# Mutations in a minibinder against the resolvase RusA

The binder covered a mixed surface, where proline-containing loops and short stretches of strand met one face of a helix. This surface belonged to the prophage-encoded Holliday junction resolvase RusA of Pseudobacteriovorax antillogorgiicola. All structures and binding effects described here were computed, and none was measured in an experiment.

Target sequence: MPDISFTVPVEPTPKNSTKWGRGRAYTPAKVRNAAQAIRDYIKENYRGAPLDGPLGLDVVYYRRRPASKRKSKVWADTKPDEDNYTKLFKDALEGILWTNDSRISDGRYRKMFTDGPGRIEFRLWQLQE

Starting binder sequence: SVEAFVERLAAELPPEDRERFFEYFRLYLRLFAPDGSISPAMARFIPVTMRQIFESLLEERRQ

Here is the predicted structure of the unmutated complex.
């Protein structure tokens, strides 16, 4: 039974709503680079096939705490929105960890500050019928 | 090298931010290269992550 955990050394990065470029679809370099870094890390550390579901996914997006924000503030309750972090994350790992993100039926997603490096911690497992 | 890249970015920060910047780098190494060996994947994305931290520190200063 697959039950997979990773800590990805990438600052959480949002994939916002589609930007309207003049005549061309585009993805900002910041978004492309973050997604590629996530893919590269997972490809080096995961040898299996993409899982076909049904899947559970539990993610914590650890944002680096700005120097001006005090340590009592644990929950990151400002923009970027959690669903934009998750959009980048799910899109980046399609074809690598899951065949399609629609296979994720049970998800938990949290945004938190960290005093360490920004990172994404997650657990992925096969749901039982 | 990754160390040279990080040192070059640190030199462009105000002195008061340089130690924090190096602390972030050392923490990444402790978490992801605990045996002192940097994998090819780490070498590719450390510059991305450290540039993000660099830009964030500059933005905080300007606030």
């Amino acid at each position: 039974m697959p039950d997979i955990s990773f800590t990805v050394p990438v600052e959480p990065t949002p994939k916002n709503s589609t930007k309207w470029g003049r005549g061309r679809a585009y993805t900002p370099a910041k978004v492309r680079n973050a997604a590629q870094a996530i893919r590269d890390y997972i490809k080096e550390n995961y040898r299996g096939a993409p899982l076909d579901g049904p899947l559970g996914l539990d993610v914590v997006y650890y944002r680096r705490r700005p120097a001006s924000k005090r340590k009592s503030k644990v929950w990151a309750d400002t923009k970027p929105d959690e669903d934009n972090y998750t959009k980048l994350f799910k899109d980046a790992l399609e074809g690598i960890l899951w065949t399609n993100d629609s296979r994720i039926s049970d998800g938990r997603y949290r945004k938190m500050f960290t005093d360490g490096p920004g990172r994404i911690e997650f657990r992925l497992w096969q749901l039982q019928e | 090298s990754v160390e040279a890249f990080v040192e070059r970015l640190a030199a462009e920060l105000p002195p008061e931010d340089r130690e924090r910047f190096f602390e972030y780098f050392r923490l990444y190494l402790r978490l992801f290269a605990p045996d002192g060996s940097i994998s090819p994947a780490m070498a590719r994305f450390i510059p991305v992550t450290m540039r993000q931290i660099f830009e964030s520190l500059l933005e905080e200063r300007r606030q």

The 63-residue starting binder, which the model could not place reliably on the target, served as the first lead. Each mutant was made from the current lead and compared with it.

## E to D at position 60

Binder E60, in helix 3, had no assignable contacts because the placement was uncertain. Shortening it to D left the modelled interaction about the same. The placement stayed unresolved, and the lead kept E.

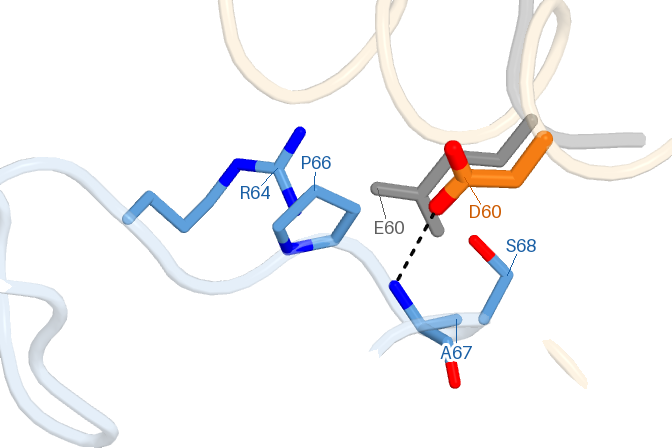
E to D at position 60 near target R64, P66, A67 and S68, with the old side chain gray, the new one orange and target residues blue. Each close-up shows one of several predicted models, with close polar atoms joined by dashes; the text counts only contacts that most of the models share.

## E to L at position 60

The same glutamate was replaced by hydrophobic L. By the model, this mutant was less likely to bind. It too lacked a reliable position, so no contact explained the loss, although removing the negative charge may have mattered.

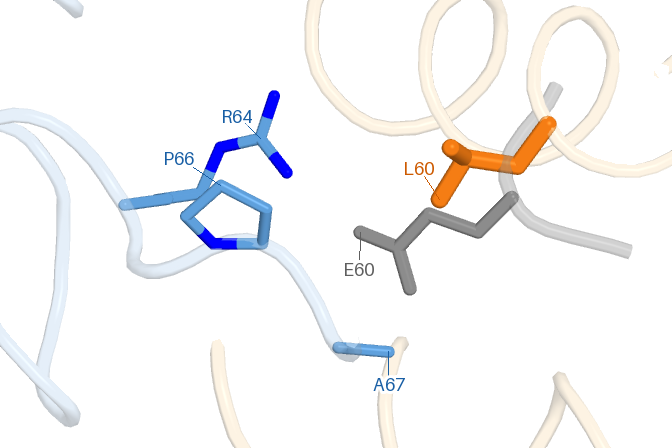
E to L at position 60, beside target R64, P66 and A67.

## E to I at position 60

Binder E60 was next changed to the β-branched I. The modelled interaction got weaker, again without a settled placement. With D tolerated and both L and I unfavorable, the position seemed to prefer an acid.

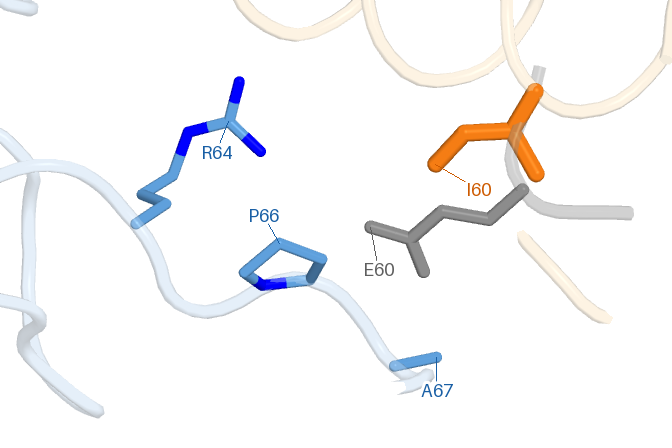
E to I at position 60, with target R64, P66 and A67.

## S to Q at position 56

Binder S56, one turn earlier in helix 3, also had no assignable partner. With Q there, the design was far more likely to bind, by the model, and became the current lead. The binder now had a defined position, with Q56 hydrogen-bonded to target E11 and R64. The longer amide, both a donor and an acceptor, probably reached groups that serine could not.

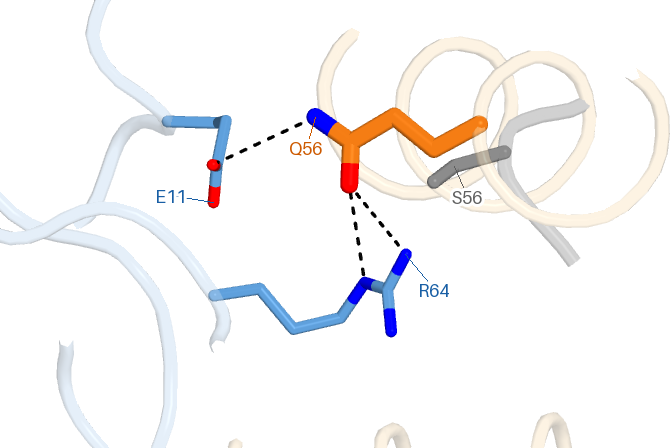
S to Q at position 56, near target E11 and R64.

## Y to F at position 24

Binder Y24, in helix 2, lay against target R64 and P117 and hydrogen-bonded to the backbone of target G118. Removing its hydroxyl made the modelled interaction much weaker. The binder lost its defined position, suggesting that the ring needed its hydrogen-bonding tip.

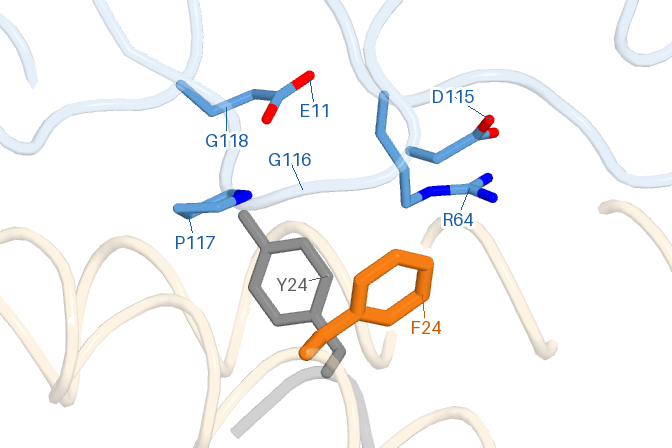
Y to F at position 24, among target E11, R64 and D115 to G118.

## F to E at position 45

In helix 3, binder F45 rested on target P9, A37 and Y41. The E mutant was far less likely to bind, by the model. It could not be placed with confidence, plausibly because a charge was costly to bury on this nonpolar patch.

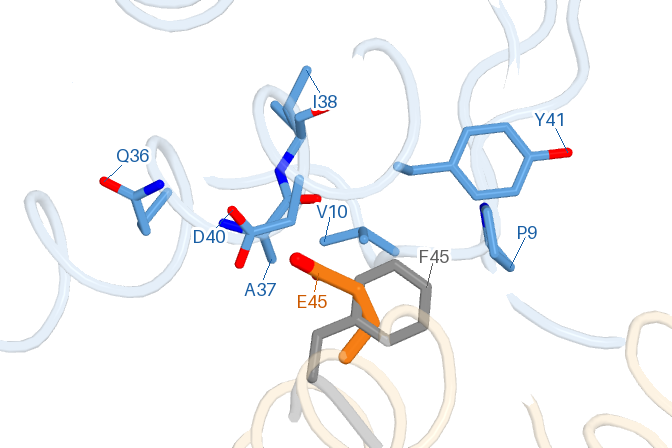
F to E at position 45, overlaid on the earlier design's pose, near target P9, A37 and Y41.

## I to F at position 53

Binder I53, also in helix 3, touched target E11 and R64. Enlarging it to F sharply weakened the modelled interaction. F53 kept only R64, which binder Q56 now also leaned on. Binder A41, V48 and Q52 lost their respective contacts with target E44, N33 and T13, so the bulky ring may have displaced the helix.

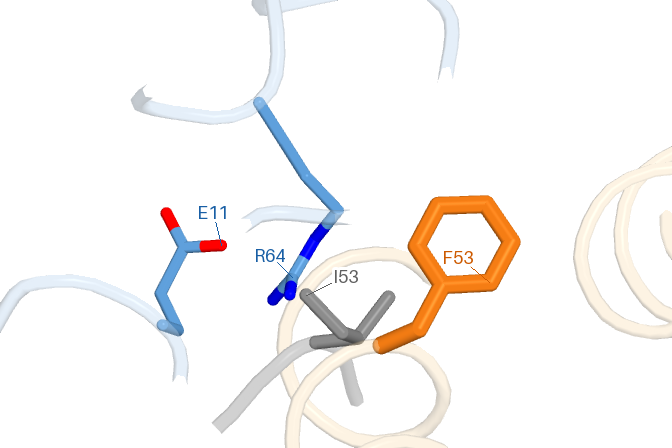
I to F at position 53, beside target E11 and R64.

## Q to R at position 56

Binder Q56 hydrogen-bonded to target E11 and R64. With R in its place, predicted binding became far less likely. No reliable placement remained, and repulsion from target R64 was a plausible cause.

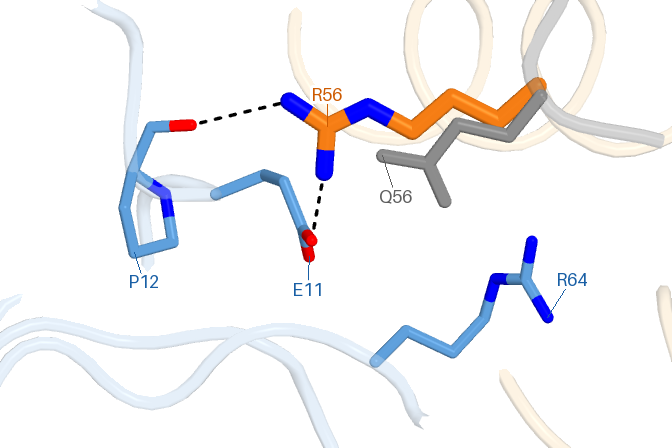
Q to R at position 56, with target E11, P12 and R64.

## L to P at position 31

Binder L31, in helix 2, contacted target P117. The modelled interaction got much weaker with P, and the binding position became uncertain. Proline lacks the backbone NH needed for helical hydrogen bonding, so it probably distorted the helix as well as removing the leucine contact.

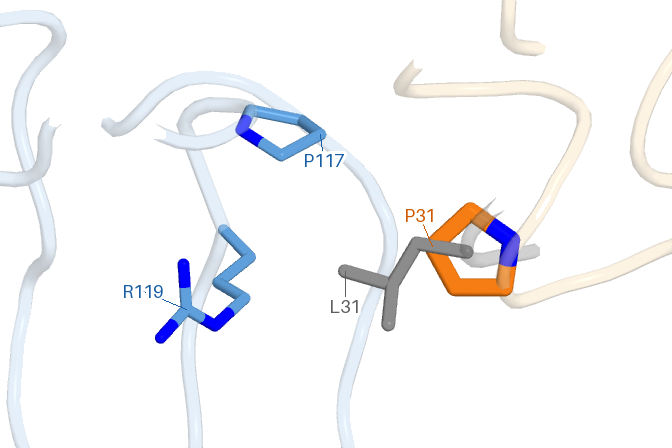
L to P at position 31, overlaid on the earlier design's pose, near target P117 and R119.

## E to Y at position 60

In the current lead, binder E60 formed a salt bridge with target R64 and touched target P66. By the model, the Y mutant was much less likely to bind. Its placement was unresolved. Like L and I, Y could not form the salt bridge, which offered one explanation for all three losses.

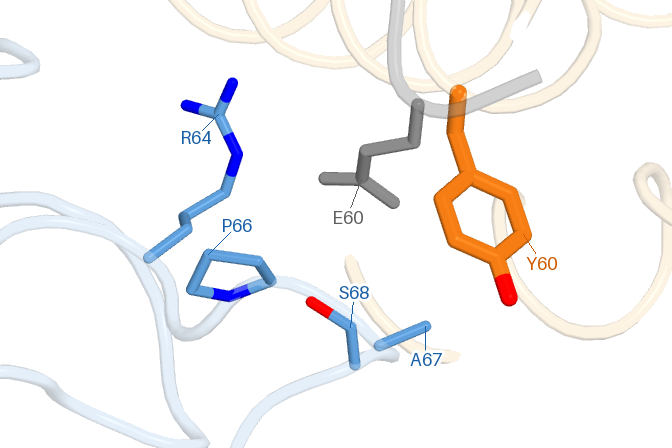
E to Y at position 60, near target R64, P66, A67 and S68.

## Y to K at position 24

Binder Y24, which contacted target R64, P117 and the G118 backbone, was changed to K. A much weaker modelled interaction followed, with no dependable placement. Lysine removed the ring and brought positive charge near target R64. Taken with the F mutant, this suggested that the site favored a ring and hydroxyl together.

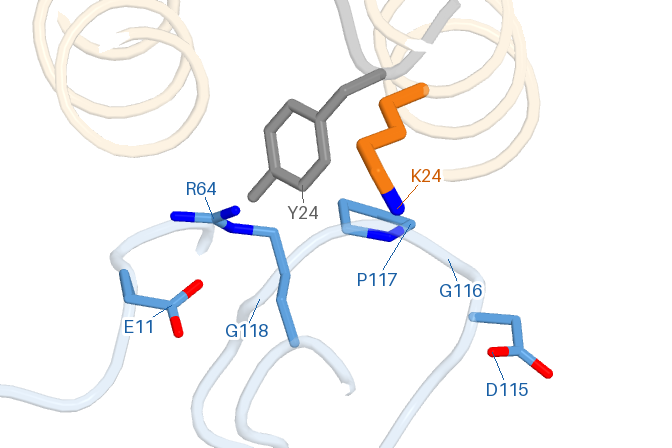
Y to K at position 24, among target E11, R64 and D115 to G118.

## F to L at position 32

Binder F32, in helix 2, touched target T7, P9, P117 and R119. The L mutant was far more likely to bind, by the model, and became the current lead, retaining Q56.

L32 touched only target P9, but its neighbors rearranged. Binder L31 moved from target P117 to P9. Binder Y24 traded its hydrogen bond to target G118 for one to R64 and gained contact with G116, while binder S39 lost a hydrogen bond to target E44. The smaller side chain may have let helix 2 seat better.

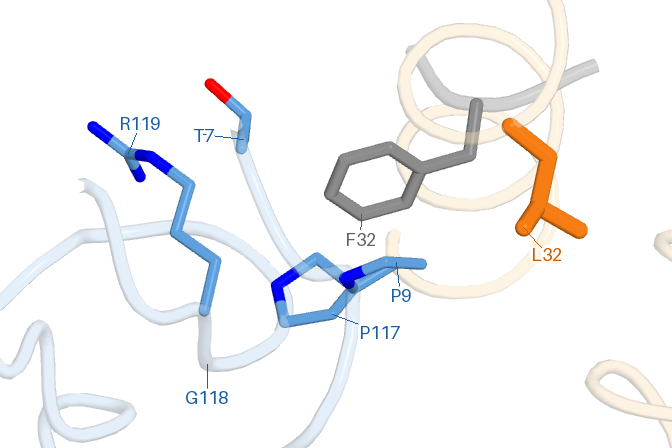
F to L at position 32, with target T7, P9, P117, G118 and R119.

## F to L at position 45

Binder F45 now lay against target V10, A37, D40 and Y41. Changing it to L made little difference to the modelled interaction, and the lead kept F. L45 retained target A37 and Y41, while target E44 regained its hydrogen bond with binder S39 and lost contact with binder A41. Given the result with E, nonpolar character appeared to matter more than aromaticity.

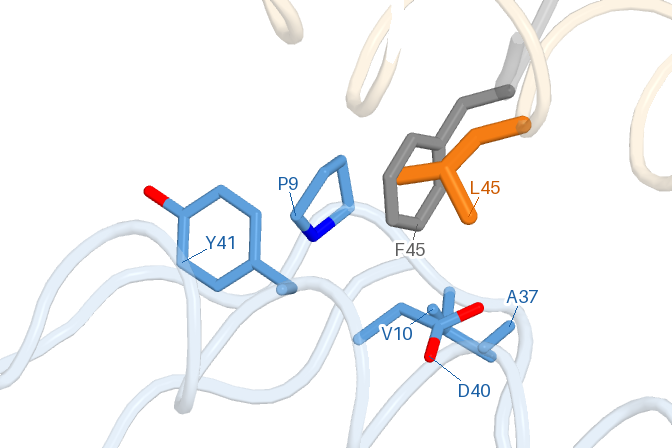
F to L at position 45, near target P9, V10, A37, D40 and Y41.

## P to R at position 47

Binder P47, in helix 3, had no persistent contact with the target. With R, the design was much less likely to bind, by the model. R47 found no steady partner either, but the binder shifted. Binder Y24 lost target G116 and P117, binder Y28 exchanged its hydrogen bond to the target P9 backbone for one to G118, and binder L27 met target G116. The proline may have helped indirectly, by shaping helix 3.

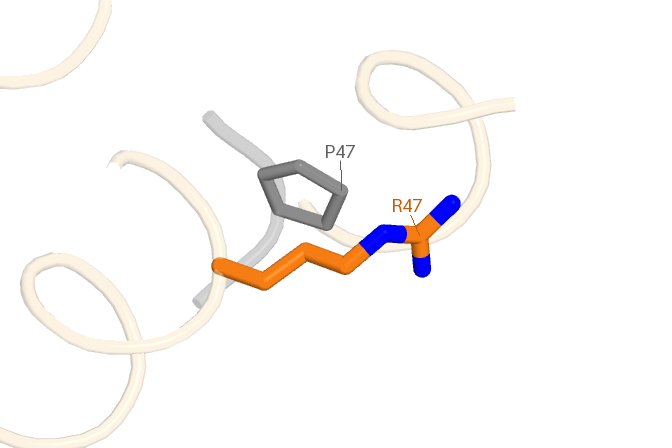
P to R at position 47, with no target residue close enough to draw.

## R to I at position 20

Binder R20, in helix 2, touched target A67 and sat near the like charge of target R64. The modelled interaction got much weaker with I. The new residue made no lasting contact, and binder Y24 lost its hydrogen bond to target R64 and its contacts with G116 and P117. Binder L27 and Y28 moved onto target G116 and G118. Any relief of repulsion was apparently outweighed by this change in how helix 2 sat.

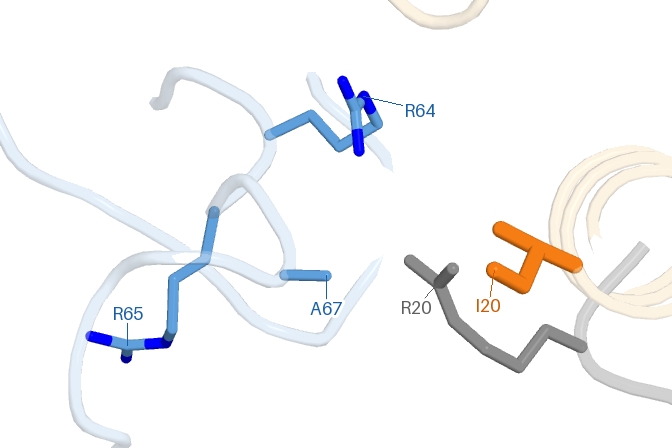
R to I at position 20, beside target R64, R65 and A67.

## Q to D at position 56

In the current lead, binder Q56 lay against target R64 and hydrogen-bonded to it. The D mutant was about as likely to bind, by the model, so Q stayed. D56 formed a salt bridge with R64. Both Q and D offered that arginine an acceptor oxygen, which R could not and S was probably too short to deliver.

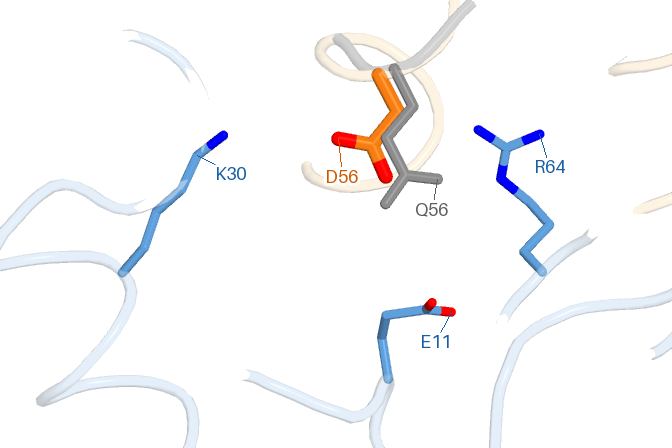
Q to D at position 56, with target E11, K30 and R64.

## E to D at position 55

Binder E55, in helix 3, made no stable contact with the target. The modelled interaction was essentially unchanged with D, and the lead kept E. D55 also had no steady partner, as expected for a conservative change outside the interface.

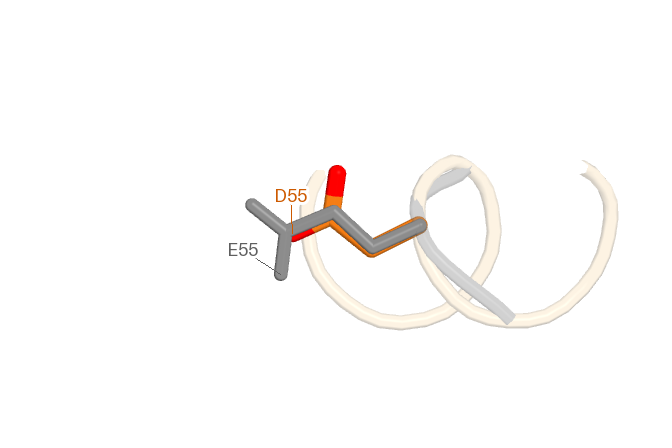
E to D at position 55, with no target residue near enough to show.

## The best design and what the predictions favored

The best design carried S to Q at position 56 and F to L at position 32. It had a confidently predicted interface and was far more likely to bind than the start, by the model.

Final binder sequence: SVEAFVERLAAELPPEDRERFFEYFRLYLRLLAPDGSISPAMARFIPVTMRQIFEQLLEERRQ

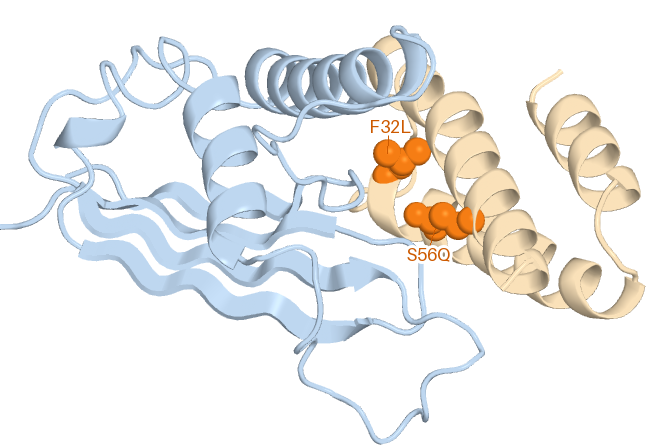
The final complex, with the target pale blue, the binder pale orange and side chains that differ from the start as orange spheres.

The predictions favored a binder that surrounded target R64 with oxygen-bearing side chains: Y at position 24, Q or D at 56, and an acid at 60. Binder I53 lay against the same arginine and target P117.

Nonpolar contacts carried most of the rest. Binder L27, Y28, L31 and L32 covered target P9 and P117, with L clearly preferred to F at 32. On the target helix, position 45 accepted F or L against A37 and Y41, flanked by binder A41 and M42.

The changes to avoid, by the model, were positive charge at 24 or 56, loss of the hydroxyl at 24, hydrophobic residues at 60, an acid at 45, F at 53 and proline at 31. Binder R20 and P47 were also best retained, although one sat near a like charge and the other made no steady contact with the target.